Substitutions in a minibinder against a STAS-like domain-containing protein

The target is a STAS-like domain-containing protein from Flavobacteriales.

Target sequence: MKTIVLNQYGPIISNKEIGEQILKLIETSLAKEQKIKINLADIKSMATFCAKQIFGFLYLKLGPESFFDRIEFINTSNDLKTIIKIGIQSALEMNQES

Starting binder sequence: SVELREFSEKDVEEIIKAGKKLIRGPDPEAAKIAAKYGIDASKAKNAAEVLDAVDAYFDELIKKMKEEGKSPKNAEEAYRKILDALLKHIRELQ

Predicted complex (target, then binder):
């Protein structure tokens, strides 16, 4: 089981290019592992567009069941949980145009 | 570019109040208050865009403080208080 540690990206994840790097790292890990952990230790915040770019995209791609079965968040906070939920909801709203 | 500054408790409370109004919907007066601090939320259409405007401002401010050898501690504390209050408000509205 692989753990991806995000603290190297700084205390505030709000850069589009960093969001792209994080998404690619997660996708590479999911190609090799059935389940991964995302370690949010030392992350104070994440911009909602980054949460959409990373976790919103993954939620749409994997679907709800696979997303929660294959991705576990550790060392999280209520603020980060809220931000991730906003990112996922934003992606779902964009995808519901049909 | 962002202008360096510190935040009093009153500044933080005023930003939180404006942010809560903006989260509930477009509010030109609240956007003007945010703009007084340098936070550009005039085009924010939803809660996510309000949060992102706050994040963009504080990220740039903190980076600039570090580049100029100034302590970002006051700005980081103001940001944490503002973010926590706005996210709590969003949770209450759901």
């Amino acid at each position: 089981m692989k753990t991806i540690v995000l603290n190297q990206y700084g205390p505030i994840i709000s850069n589009k290019e960093i969001g792209e790097q994080i998404l690619k790292l997660i996708e590479t890990s999911l190609a090799k592992e059935q389940k991964i952990k995302i370690n949010l230790a030392d992350i104070k915040s994440m911009a909602t567009f980054c949460a959409k770019q990373i976790f919103g995209f993954l939620y749409l791609k994997l679907g709800p069941e696979s997303f929660f079965d294959r991705i576990e968040f550790i060392n999280t906070s209520n603020d980060l949980k809220t931000i991730i939920k906003i990112g996922i909801q934003s992606a779902l709203e964009m995808n519901q145009e049909s | 570019s962002v202008e360096l500054r510190e935040f009093s408790e009153k500044d933080v409370e005023e930003i939180i109040k404006a942010g809560k109004k903006l989260i509930r919907g477009p509010d030109p007066e609240a956007a003007k208050i945010a703009a007084k601090y340098g936070i550009d939320a005039s085009k924010a259409k939803n809660a996510a865009e309000v949060l992102d405007a706050v994040d963009a401002y504080f990220d740039e401010l903190i980076k600039k403080m570090k580049e100029e050898g100034k302590s970002p501690k006051n700005a980081e504390e103001a940001y944490r208080k503002i973010l926590d209050a706005l996210l709590k408000h969003i949770r209450e509205l759901q």

All structures here are computed, and every effect on binding is an estimate that no experiment has tested.

1. What happens when the binder changes from A to L at position 56, in helix 3, and from R to I at position 80, in helix 4? The pair is predicted to strengthen binding greatly. A56 has no steady partner and R80 only grazes target K44, whereas L56 rests against target F49 and I80 against target I12 and K44. Binder D55 also gains hydrogen bonds to target T48 and contact with F49, while binder A48 and D52 lose some of their contacts there. Better coverage of nonpolar surface probably helps, though neither substitution can be credited alone. This variant becomes the template, the best design so far, on which the next step builds.

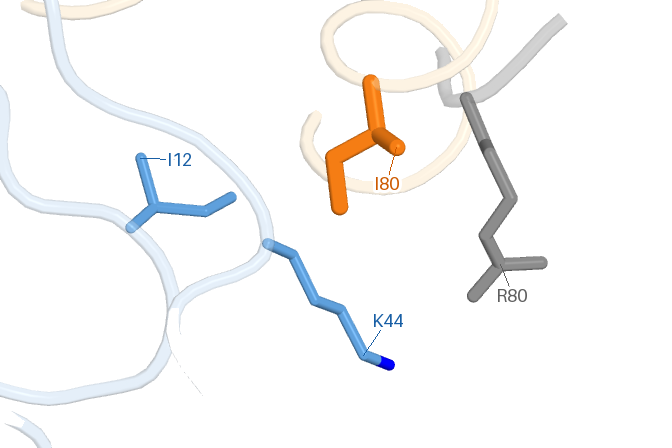
R to I at position 80 beside target I12 and K44, with the old side chain gray, the new one orange and target residues blue. These views use one predicted model apiece and draw its polar contacts as dashes; a bond that most other predictions lack is treated as absent in the text.

2. How does the template respond to D to E at both positions 52 and 55, in helix 3? Predicted affinity falls sharply. E52 loses the hydrogen bond that D52 makes to target T48, and binder L51 also loses contact with that residue. E55 keeps its bonds to T48 and adds one to the backbone of target F49. Since charge is preserved, the extra length may disturb a close fit, but either substitution could be responsible.

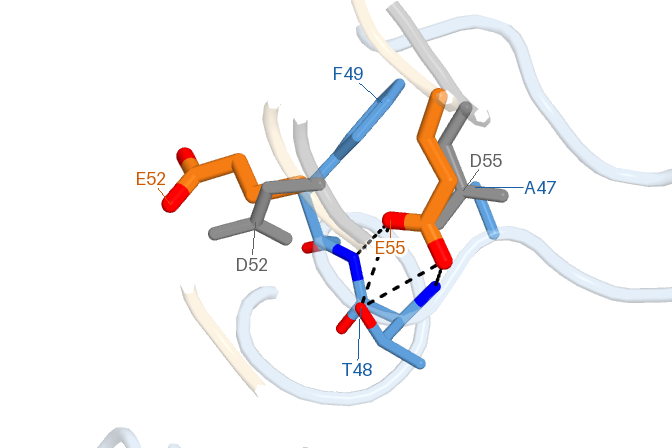
D to E at positions 52 and 55, with target A47, T48 and F49.

3. What does L to M at position 51, in helix 3, do? It is predicted to weaken binding. Both side chains lie against target T48, so the contacts do not explain the difference. Branched leucine may simply fit better than the more flexible methionine.

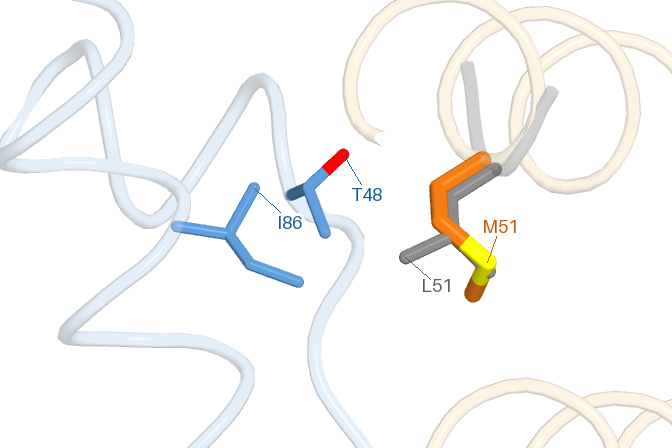
L to M at position 51, with target T48 and I86.

4. How does E to Q at position 76, in helix 4, compare with the template? It comes out far behind in the prediction. Either residue touches target I12, and the two are similar in shape, but glutamine has no charge. E76 forms a salt bridge with target K44 in the starting design, so attraction to that lysine may still matter, although the template's direct contacts do not establish this.

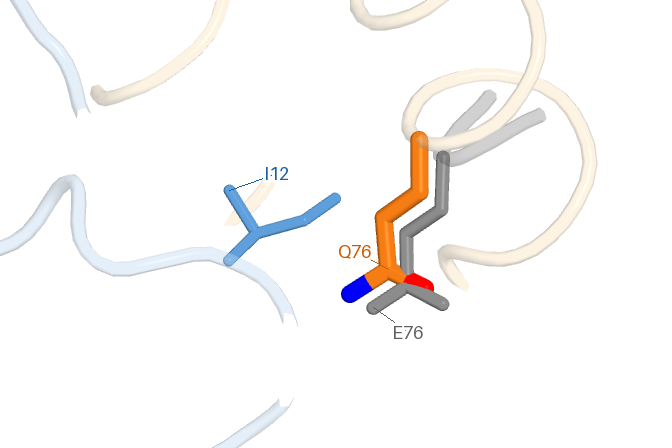
E to Q at position 76, with target I12.

5. What follows from pairing D to S at position 52 with I to Y at position 80? Together they are expected to reduce affinity. Serine preserves the hydrogen bond to target T48, while tyrosine stays against target I12 but gives up isoleucine's contact with target K44. The aromatic ring may fit less well, though the charge lost at position 52 could also contribute.

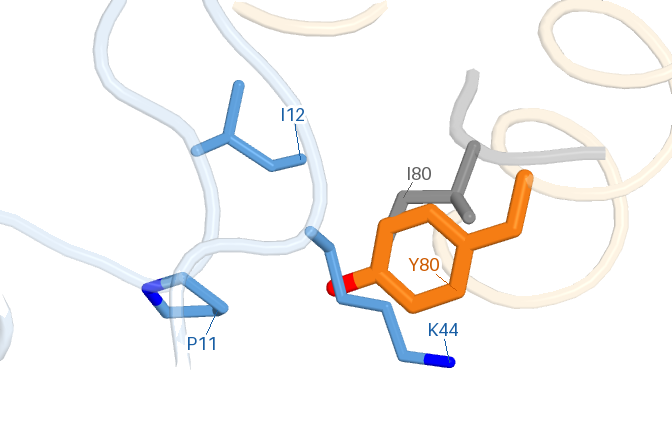
I to Y at position 80, with target P11, I12 and K44.

6. What is the effect of R to H at position 91, in helix 4? The substitution is predicted to be very harmful. R91 forms a salt bridge with target D79, lies against target N78, and hydrogen bonds to the N78 backbone and to target T82. The histidine variant cannot be placed reliably on the target. Shorter and mostly uncharged, histidine probably cannot sustain that network.

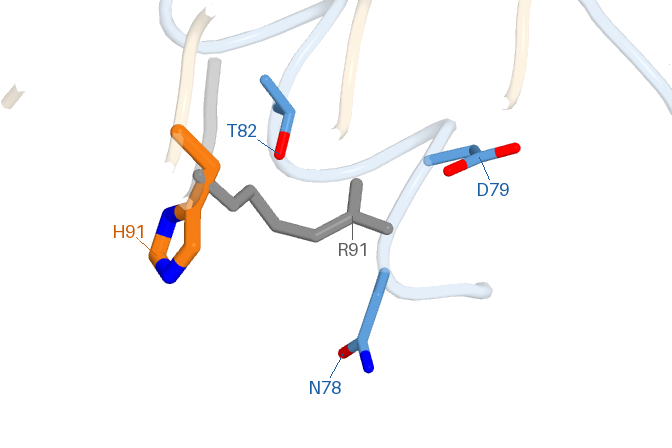
R to H at position 91, with target N78, D79 and T82.

7. Where do E to I at position 76 and I to S at position 80 leave the design? It comes out behind in the prediction. Both positions lose their hold on target I12, although S80 touches target K44 and hydrogen bonds to it. The binder also shifts, so that its D55 loses contact with target T48 and F49 while its A48 and D52 engage that threonine. With so much rearranged, the loss cannot be assigned to one substitution.

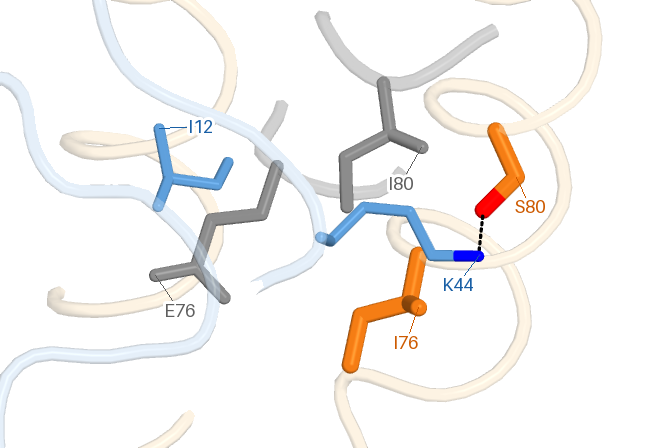
E to I at position 76 and I to S at position 80, with target I12 and K44.

8. What if helix 3 takes D to R at position 55? This is predicted to weaken binding severely. D55 nestles against target A47 and F49 and hydrogen bonds to target T48, including its backbone, whereas the arginine variant has no dependable modeled position. A small carboxylate suits a backbone NH or a threonine hydroxyl, and a long, positive hydrogen bond donor presumably cannot take its place.

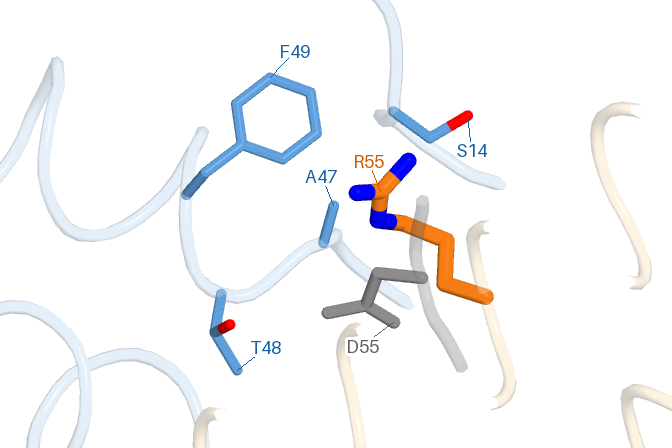
D to R at position 55, with target S14, A47, T48 and F49.

9. How do A to L at position 48, in helix 3, and D to T at position 84, in helix 4, fare together? Predicted affinity falls steeply. Binder A48 only brushes target T48 and I86, while leucine reaches target S90. Threonine replaces the like-charge approach between binder D84 and target D79 with a hydrogen bond. Both changes look attractive locally, so the contacts leave this result unexplained.

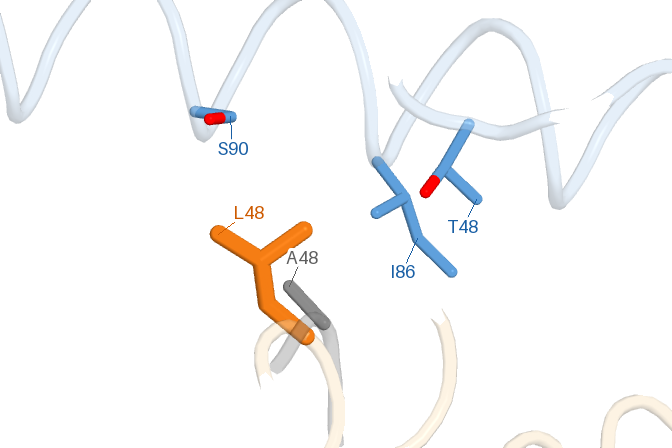
A to L at binder position 48, with target T48, I86 and S90.

10. What if A to L at position 48 comes instead with L to Q at position 56? This pair is expected to reduce affinity greatly. The binder's placement becomes uncertain, so its new contacts cannot be read. Polar glutamine is plausibly a poorer partner than leucine for target F49. Leucine at position 48 now appears in two large losses, which casts suspicion on its bulk without isolating its effect.

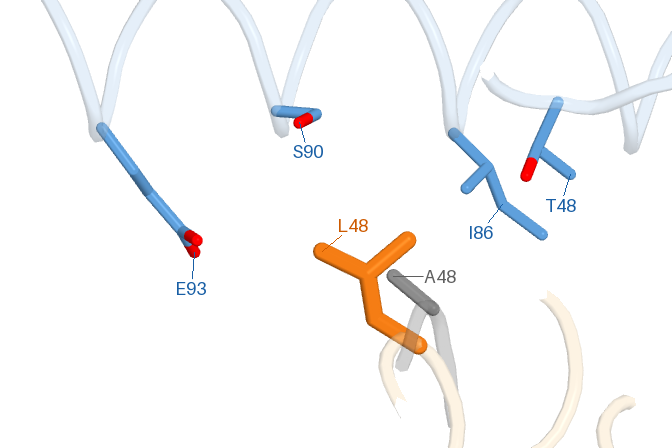
A to L at binder position 48, with target T48, I86, S90 and E93.

11. What does A to T at position 48 do on its own? It is predicted to be harmful. Threonine settles against target I86, which alanine hardly reaches, yet the added contact brings no net benefit. Together with the two leucine variants, this suggests that the position prefers a small side chain. Threonine is also less suited to a helix than alanine.

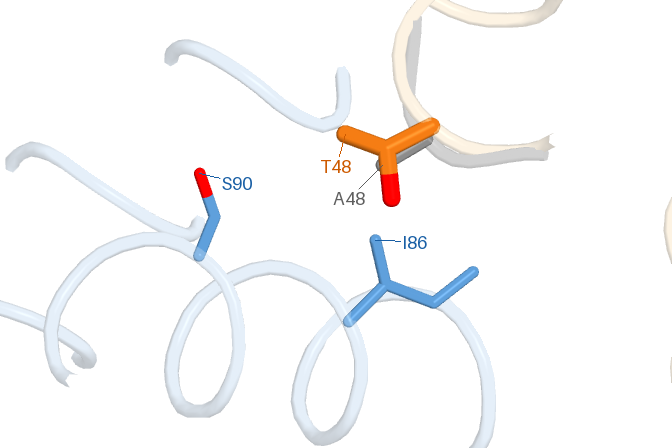
A to T at binder position 48, with target I86 and S90.

12. How does I to F at position 62, in helix 3, affect the design? Predicted affinity rises, and this variant becomes the template. I62 has no consistent target contact, while the larger ring just reaches target I12 and S14. Elsewhere, binder D59 gains contact with target F49 and binder D52 loses its hydrogen bond to target T48. The ring may extend the nonpolar surface around I12, though so light a touch makes this explanation tentative.

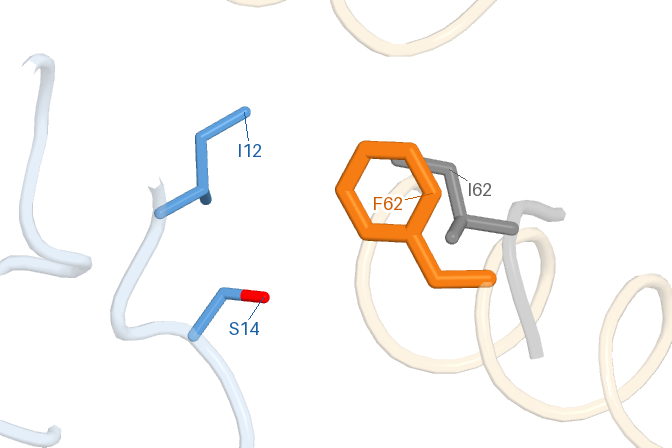
I to F at position 62, with target I12 and S14.

13. What comes of K to L at position 63, the next residue along helix 3? It is predicted to be harmless, leaving binding about the same. Lysine and leucine both merely skim target N15, which suggests that this position contributes little. Binder D52 regains its hydrogen bond to target T48 without evident benefit, and the template keeps K63.

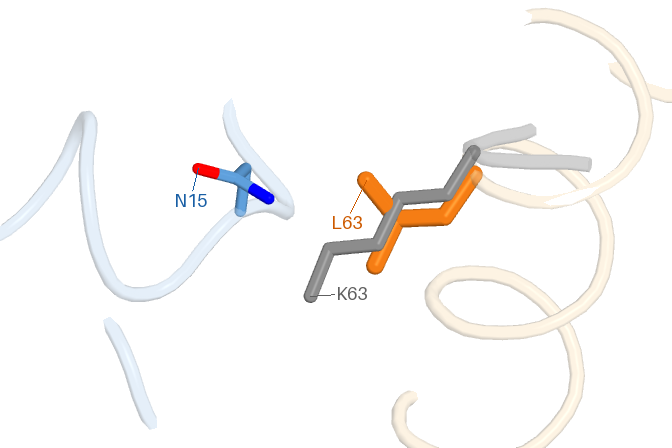
K to L at position 63, with target N15.

14. How does R to N at position 91 turn out? It comes out far behind the template in the prediction. No reliable bound arrangement emerges to replace arginine's links to target N78, D79 and T82. Asparagine can form hydrogen bonds, as can the histidine of step 6, so the likely missing features are reach and positive charge.

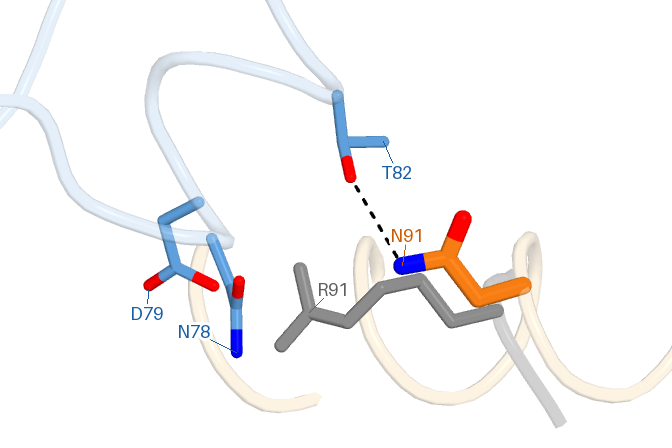
R to N at position 91, with target N78, D79 and T82.

15. What results from L to V at position 87, in helix 4? The substitution is predicted to weaken binding greatly. L87 sits against target D79, T82 and I83 on a helical surface, and with valine the complex cannot be modeled with confidence. Valine is nonpolar too, but it is shorter and probably fails to fill the same space.

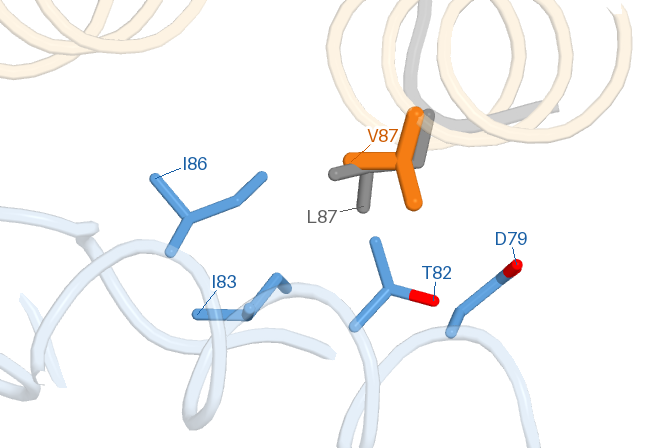
L to V at position 87, with target D79, T82, I83 and I86.

16. And what about L to D at position 87? Predicted affinity again falls by a wide margin, with no trustworthy placement of the binder. Aspartate would remove the nonpolar surface that meets target T82 and I83 and bring a negative charge near target D79. Taken with step 15, this points to a need for both length and hydrophobicity.

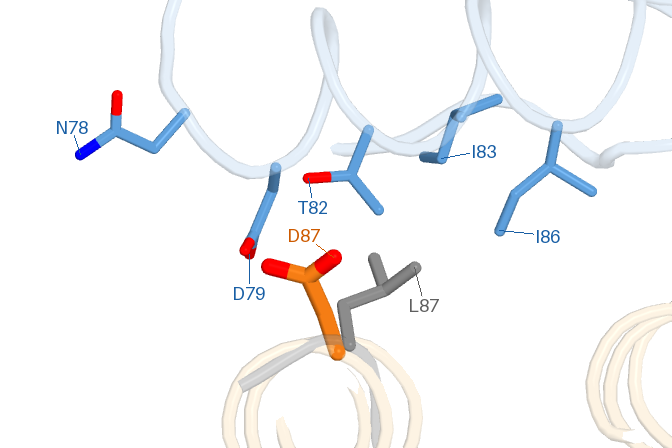
L to D at position 87, with the variant overlaid on the template's pose beside target N78, D79, T82, I83 and I86.

17. What is the consequence of I to V at position 80? It is expected to reduce affinity. Valine, one carbon smaller, keeps the contact with target I12 but loses the one with target K44. Among the residues tried here, only isoleucine lies firmly against both, which may be why the predictions prefer it.

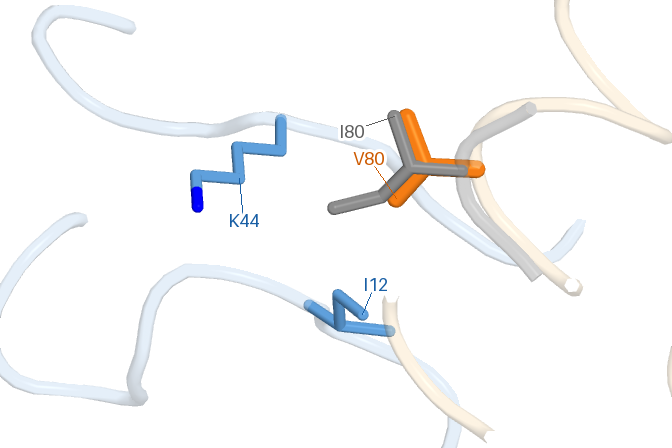
I to V at position 80, with target I12 and K44.

18. How does the design fare with E to L at position 76? The substitution is predicted to be strongly harmful. E76 leans on target I12, but leucine finds no lasting partner. Binder D55 also loses its contact with target A47 and its hydrogen bonds to target T48, which bonds with binder A48 and D52 instead. Every replacement tried at position 76 removes the charge and accompanies a loss, consistent with a role for the acid.

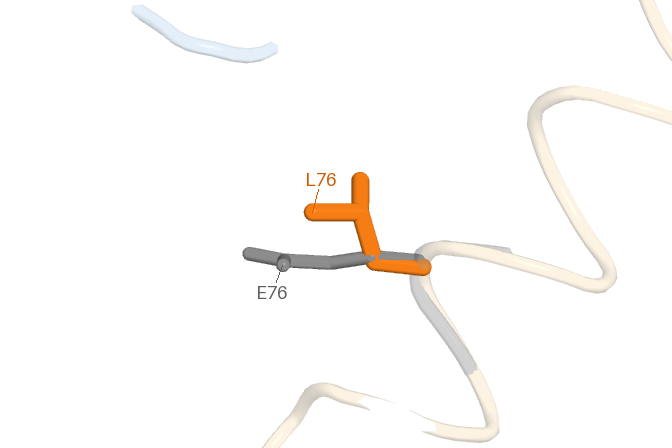
E to L at position 76, with the old binder overlaid on the new pose and no target residue near enough to draw.

19. What does D to A at position 59, in helix 3, bring? It is expected to enhance affinity, and the substitution is carried forward. D59 hydrogen bonds to target S14 in the starting design, but in the template it only lies against target F49. Alanine fits against both S14 and F49. It probably avoids the cost of shielding a charge from water beside a nonpolar ring, and it also suits a helix.

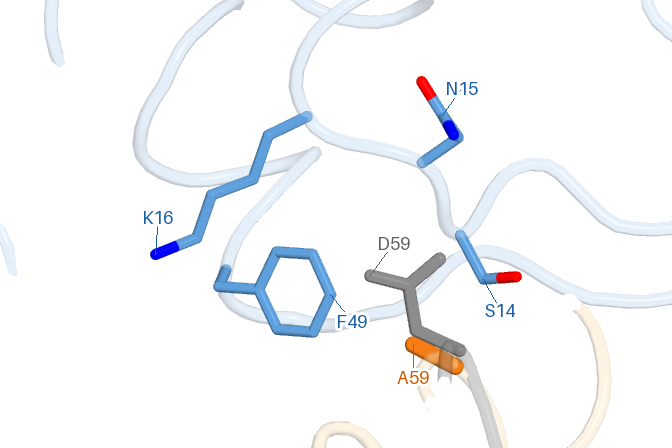
D to A at position 59, with target S14, N15, K16 and F49.

The design from step 19 is the best overall, coming out far ahead of the start in the prediction, with a confidently modeled interface. It carries A to L at position 56, D to A at position 59, I to F at position 62 and R to I at position 80.

Final binder sequence: SVELREFSEKDVEEIIKAGKKLIRGPDPEAAKIAAKYGIDASKAKNAAEVLDAVDLYFAELFKKMKEEGKSPKNAEEAYIKILDALLKHIRELQ

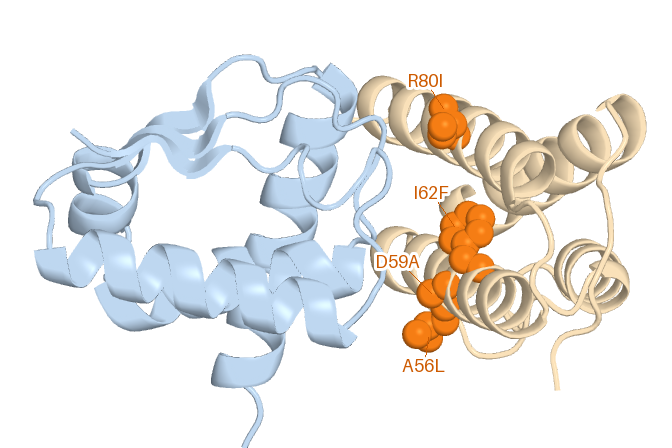
The whole final complex, with the target pale blue, the binder pale orange and the side chains that differ from the start as orange spheres.

Against this target, the predictions favor nonpolar coverage of F49 and I12 by binder helices 3 and 4. Leucine at position 56 and a small alanine at 59 meet target F49. Binder F62, Y79 and I80 gather around target I12 in the final model, with I80 also reaching target K44. Leucine is preferred at position 51, against target T48, and strongly so at 87, against target D79, T82 and I83.

The predictions also favor three charged binder residues: a short aspartate at 55 to hydrogen bond with target T48, a long, positive arginine at 91 to engage target N78, D79 and T82, and glutamate at 76, whose role is less clear. They argue against removing or reversing these charges, lengthening the acids at 52 and 55 together, shortening the side chain at 80 or 87, placing an acid at 87, or enlarging the alanine at binder position 48.